Our starting design is a nanobody of 114 residues, modelled against a STAS/SEC14 domain-containing protein from Paracoccaceae. Its three CDR loops settle around a helix near the end of the target sequence and reach the neighbouring strands and loops.

Target: MPHRYRIQPERELATFLFNGKLTVAEGAELFLDYVRAADFNPQHVMLCDARGVTEIEASFLSIFTKVARLAPELSRFRHPVVSVVLVSNQTVFGYVRMLEQILDMTTVIKMRPVWTEEEALALAGRTELSFASLFAT

Starting binder: QVQLVESGGGLVQAEGSLRLSCLVSGDDISDSTLGWYRQAPGKQREFVARIAEYMPPAYADSVRGRFTISKDNSKKTLYLQMGSLQPEDTAVYYCRLASRGIYWGQGTQVTVSS

Backbone model:
Amino acid sequence: MPHRYRIQPERELATFLFNGKLTVAEGAELFLDYVRAADFNPQHVMLCDARGVTEIEASFLSIFTKVARLAPELSRFRHPVVSVVLVSNQTVFGYVRMLEQILDMTTVIKMRPVWTEEEALALAGRTELSFASLFAT
Amino acid sequence: QVQLVESGGGLVQAEGSLRLSCLVSGDDISDSTLGWYRQAPGKQREFVARIAEYMPPAYADSVRGRFTISKDNSKKTLYLQMGSLQPEDTAVYYCRLASRGIYWGQGTQVTVSS
């Protein structure tokens, strides 16, 4: 699958990897699968690698509508939690900023786009030097 | 312009205590990840402790139970309370802020005599 997640309970961490074309529906499906997983913990930091995303099929309305429809699942997050998103281009950055604003208005999830592995690891509170060990299969 | 200024270093006897401060200007620390790092002579800089609004504090194994990290958002200040100090804790201590970038202070010397 071009989009996947992995829950790492020993690290109190969930990692997400996105590649290629990403639609709002695919993002929502992956998020639903994550929150419904047996080892889901709403307090785990979310660390997302979106550098491989080449195209996003989305609009403000489609994102807003999907977040609204996910309100029951989003309400499972009762304490503030950070979602750090590593990006590599301005278009993806813009969509992540849009989602950040929508989530800030409606949830306790604090989404933050960043441009480097160092920034992502630091903001996620990690001491590792790179993504390699965190994203290994 | 983000700036970090450490203070509170000095000379202390083994088993003693010190409290380090890091004043942050030019940014709001409530949404940032803040940490302390140290560098002993001839060694690489190493992680000491981290605090963030949305995560429990974390510590290096070598300092857990002896050091306490804290912050005061209204004063824009990060703290490190260091207890039961040992000569091995001798280092330059740096604060670091991670927000939309990575920022470092200039460091403050801590020297623990035996």

Numbering runs sequentially along each chain, with no antibody scheme. The binder's Thr33, Arg96, Ala98 and Ile102 meet the target helix between Glu118 and Leu123, while its Met55, Arg50 and Phe47 cover Ala124, Gly125 and Thr127. Binder Tyr54 lies against Pro80 and Lys110, and Asp31 pairs with Arg112. Binder Arg100 forms a salt bridge with target Glu100, but also sits near the like charges of Arg97 and Arg112.

Every structure here, and every verdict on binding, comes from computation rather than measurement. Each mutant is compared with its parent, the best design so far.

Say we engineer R50K into the binder, where Arg50 of CDR2 rests on target Gly125 and hydrogen-bonds to its backbone. Gain, loss, or no real change in predicted binding?

Prediction: Loss. The mutant cannot be placed reliably, so its contacts are unknown. Lysine keeps the charge, which suggests that arginine's longer reach or its flat, hydrogen-bonding guanidinium group is what suits this loop.

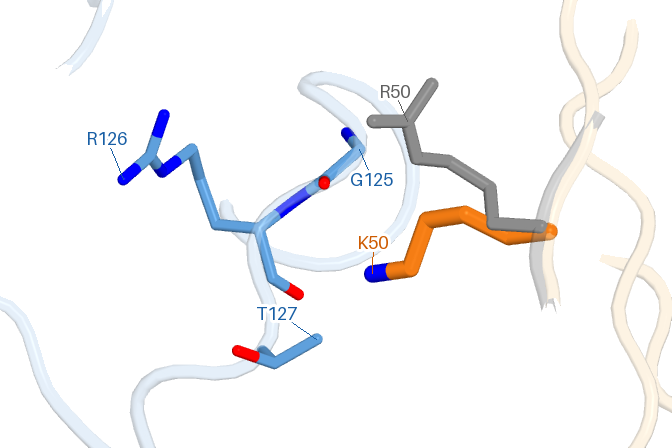
R50K overlaid on the parent's pose near target Gly125, Arg126 and Thr127, with the old side chain gray, the new one orange and target residues blue. In every panel, a dashed line is a polar contact in that particular model; the text follows the consensus of the predictions, so the two can differ.

Tyr54, also in CDR2, leans on the target's Pro80 and Lys110. Is Y54G expected to be a stronger or weaker binder than the parent?

Prediction: Weaker. No dependable arrangement emerges. An aromatic ring can cover proline and the hydrocarbon stem of lysine, and glycine presumably leaves both exposed.

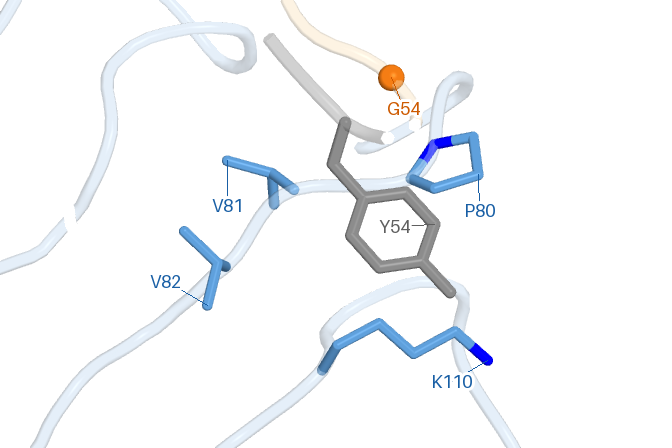
Y54G overlaid on the parent's pose, with target Pro80, Val81, Val82 and Lys110.

Gly101 in CDR3 only grazes target Glu119. Would you expect G101D to leave the target bound more firmly?

Prediction: No, less firmly. The mutant's position is uncertain, but a carboxylate beside Glu119 would plausibly be repelled, and the loop may also need glycine's flexibility.

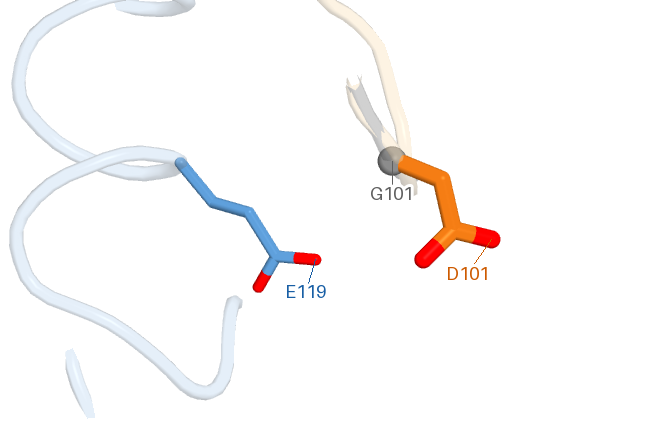
G101D overlaid on the parent's pose beside target Glu119.

Thr33 in CDR1 touches target Ala122 and hydrogen-bonds to the backbone of Leu123. Suppose we make T33G: does modelled binding gain, lose or hold steady?

Prediction: It loses. There is no trustworthy structure to inspect. Removing the whole side chain probably leaves a gap against the helix.

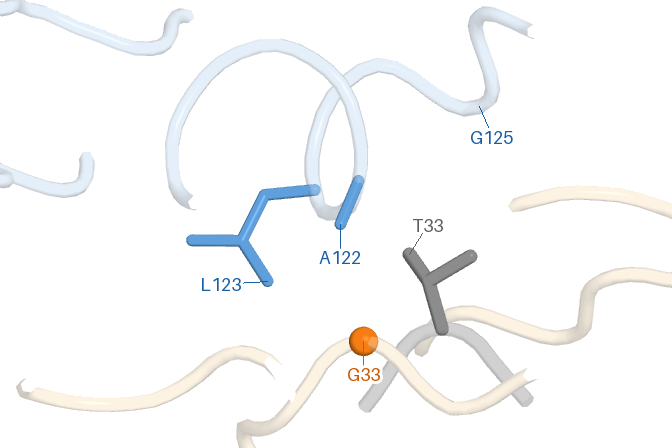
T33G with target Ala122, Leu123 and Gly125.

Asp31 in CDR1 makes a salt bridge with Arg112, on a target strand. Is the D31E mutant predicted to bind more strongly or more weakly than the parent?

Prediction: More strongly, and it becomes the parent. Glu31 makes a backbone hydrogen bond to Arg112 in place of the salt bridge, while binder Arg96 and Ala98 lose their packing against Ala122. These contacts do not readily explain the gain.

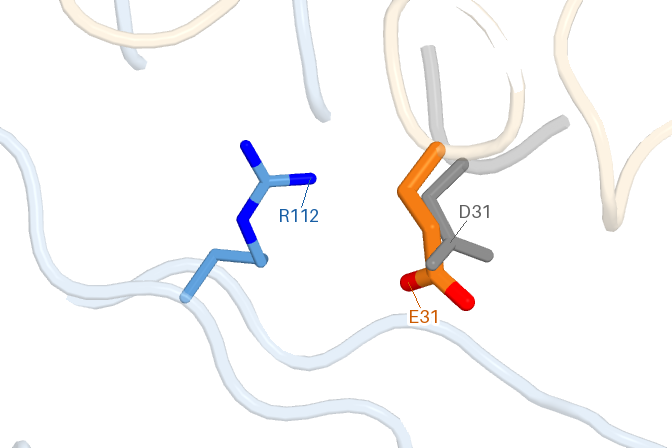
D31E beside target Arg112.

In this parent, binder Tyr54 contacts Val82 as well as Pro80 and Lys110. Do you expect Y54F to hold the target more firmly?

Prediction: No, far less firmly. The model settles on no convincing placement. Only the hydroxyl has gone, so the ring alone seems insufficient. A polar tip may suit the surroundings of Lys110, although the parent's contacts show no hydrogen bond to account for it.

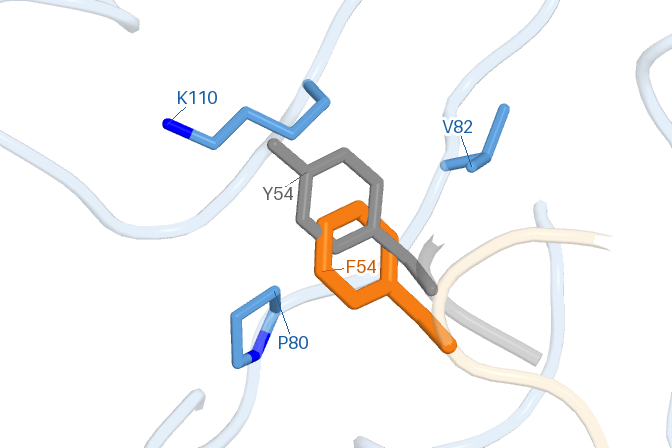
Y54F with target Pro80, Val82 and Lys110.

Say we put Y54A at that same CDR2 position, where tyrosine covers Pro80, Val82 and Lys110. Gain, loss, or no real change in computed binding?

Prediction: A large loss. The new contacts cannot be assigned, but a methyl group is unlikely to span this patch. With glycine, phenylalanine and alanine all falling short, the site appears to want both ring and hydroxyl.

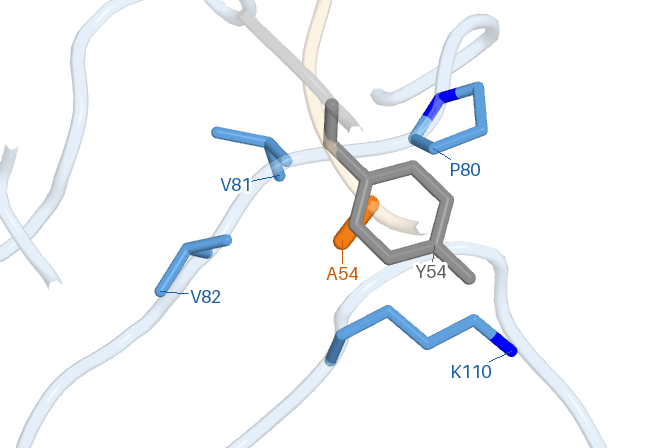
Y54A with target Pro80, Val81, Val82 and Lys110.

Binder Gly101 still just brushes target Glu119. On the parent that carries Glu31, should we expect G101D to be stronger or weaker?

Prediction: Much weaker. Again the complex is unresolved. The same swap has now cost ground in two backgrounds, consistent with charge repulsion or a need for glycine in this loop.

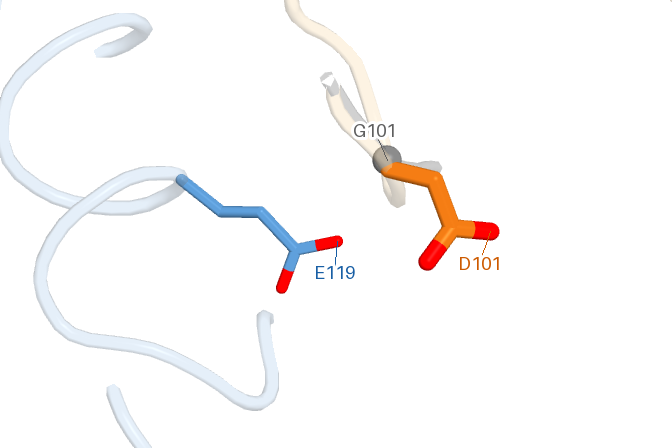
G101D overlaid on the pose of the Glu31 parent, next to target Glu119.

Ile102 of CDR3 lies against Glu118 and Glu119 on the target helix. Does I102V leave the target more firmly bound in the model?

Prediction: No, less firmly. We get no reliable view of the mutant. Glutamates have hydrocarbon stems that a nonpolar side chain can rest on, and valine, one carbon smaller, may not reach them as well.

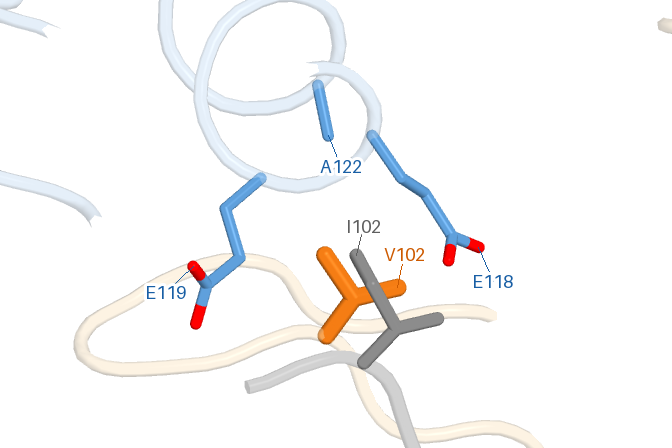
I102V with target Glu118, Glu119 and Ala122.

Binder Thr33 now sits on target Ala122 and hydrogen-bonds to that residue's backbone. If we introduce T33A, is the expected result a gain, a loss or no real change?

Prediction: Gain, and the swap is carried forward. Ala33 gives up the hydrogen bond but nestles against both Ala122 and Leu123. Since glycine fared worse earlier, a likely reading is that one methyl group fills this space while letting the helix come close.

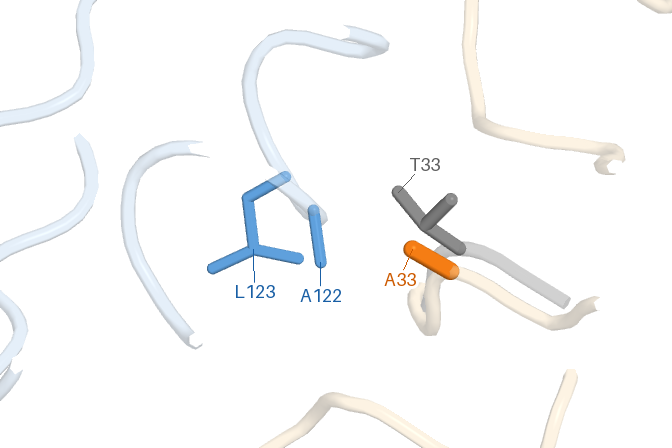
T33A with target Ala122 and Leu123.

Ser99 in CDR3 makes a backbone hydrogen bond to target Arg112. Is S99Q computed to be a stronger or weaker binder than the parent?

Prediction: Stronger, so it joins D31E/T33A in the parent. Gln99 itself only skims Glu119, and the new bonds appear elsewhere. Binder Glu31 trades its backbone hydrogen bond to Arg112 for a salt bridge, Glu53 adds another salt bridge to that arginine, and Arg100 gains a backbone hydrogen bond to Glu119. The benefit therefore looks indirect, perhaps through a resettling of the loops.

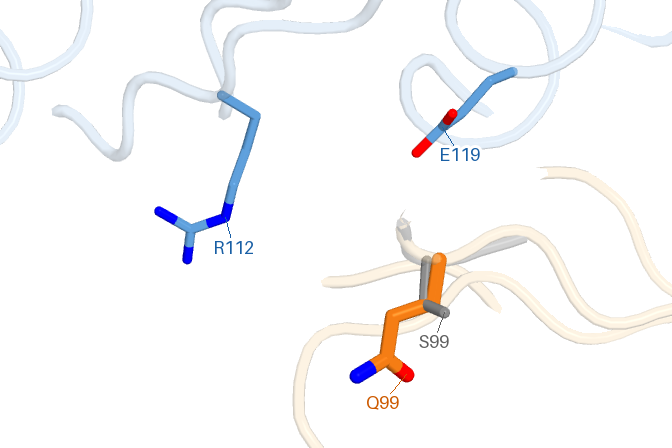
S99Q with target Arg112 and Glu119.

Arg96 of CDR3 forms a salt bridge with target Glu118 in this parent. Would you predict a firmer hold with R96K?

Prediction: No, a less firm one. Lys96 keeps the salt bridge and also presses against Glu118, so the contacts leave the loss unexplained. Arginine's broader charged group may simply pair better with the carboxylate.

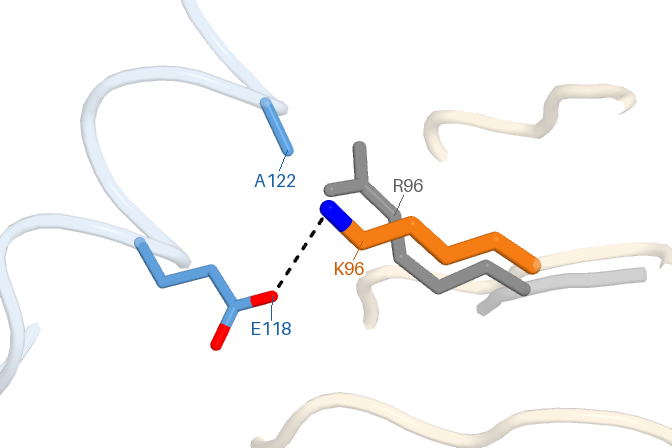
R96K with target Glu118 and Ala122.

Met55 in CDR2 covers target Ala124 and Gly125, where the helix turns into a loop. Say we engineer M55R. Gain, loss, or no real change in predicted binding?

Prediction: A large loss. The mutant finds no dependable placement. This patch probably favors a flexible nonpolar chain, whereas arginine would have to shed water from its charge to lie there.

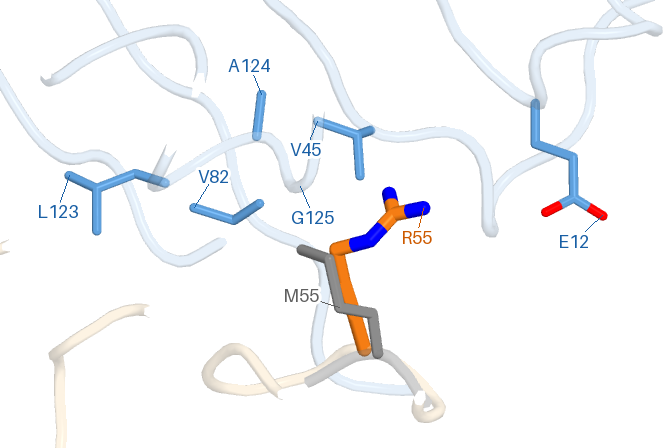
M55R with target Glu12, Val45, Val82, Leu123, Ala124 and Gly125.

Ala98 in CDR3 makes only glancing contact with target Glu119, Ala122 and Leu123. Is the A98V mutant expected to be stronger or weaker than the parent?

Prediction: Much weaker. Val98 makes fuller contact with all three, but binder Arg100 loses its backbone hydrogen bond to Glu119. The branched side chain may wedge the loop away from the helix, so added contact need not mean a better fit.

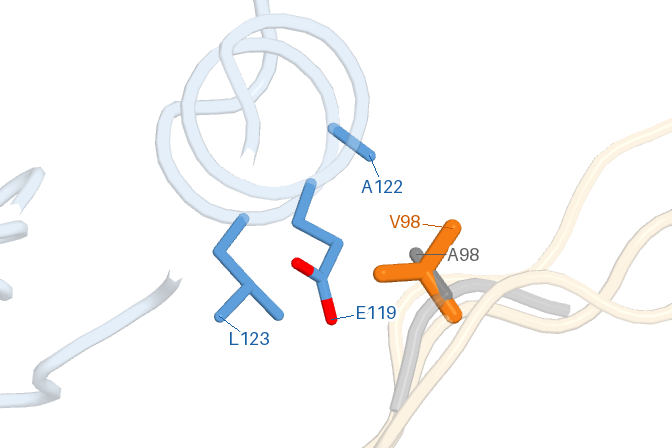
A98V with target Glu119, Ala122 and Leu123.

Ala33 of CDR1 rests against target Ala122 and Leu123. What do you think: does A33I leave the modelled target more firmly bound?

Prediction: No, far less firmly. With the placement in doubt, crowding is only an inference, but it fits the series: glycine seems too small, threonine somewhat large or polar, and isoleucine much too bulky.

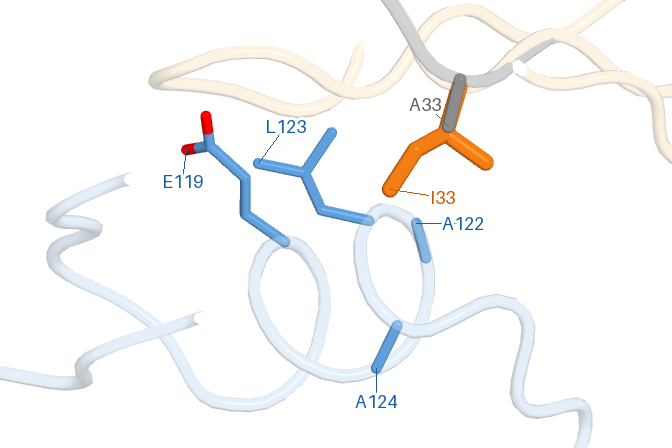
A33I overlaid on the parent's pose, with target Glu119, Ala122, Leu123 and Ala124.

Ala52 in CDR2 lightly touches target Ala122, Leu123 and Gly125. Suppose we build A52F. Does computed binding rise, fall or stay put?

Prediction: It falls sharply. No credible binding geometry emerges. There is probably too little room for a phenyl ring where the binder meets the end of the helix.

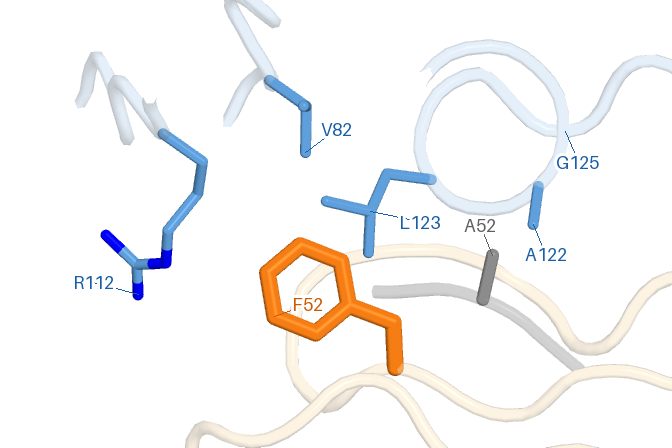
A52F with target Val82, Arg112, Ala122, Leu123 and Gly125.

The best design overall is D31E/T33A/S99Q, predicted to bind far better than the start, with a confidently modelled interface.

Final binder: QVQLVESGGGLVQAEGSLRLSCLVSGDDISESALGWYRQAPGKQREFVARIAEYMPPAYADSVRGRFTISKDNSKKTLYLQMGSLQPEDTAVYYCRLAQRGIYWGQGTQVTVSS

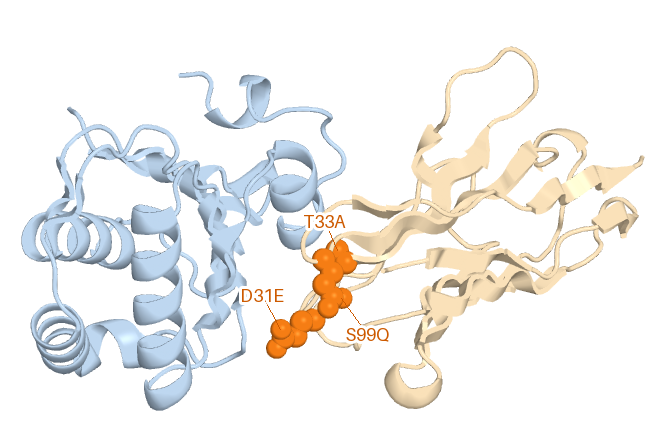
The whole final complex, with the target pale blue, the binder pale orange and the D31E/T33A/S99Q side chains as orange spheres.

So what does this target want? The predictions favor small side chains facing its Ala122 and Leu123: alanine at binder positions 33, 52 and 98. Around that centre they favor complementary charges, with binder Glu31 and Glu53 meeting Arg112, and Arg96 meeting Glu118. In CDR3, Ile102 lies along Glu118 and Glu119, while Arg100 and Gly101 make backbone hydrogen bonds to Glu119, and glutamine at 99 appears to help indirectly. At the end of the target helix and beyond, binder Met55 covers Ala124 and Gly125, Arg50 bonds to the Gly125 backbone, and the untested framework residue Phe47 meets Thr127. Against the target's Pro80 and Lys110, position 54 does best as tyrosine, hydroxyl included.

The predictions argue against extra bulk at binder positions 33, 52 and 98, a bare glycine at 33, arginine at 55 and aspartate at 101. They also counsel caution with swaps that look conservative, since lysine at 50 or 96, phenylalanine at 54 and valine at 102 each weaken modelled binding.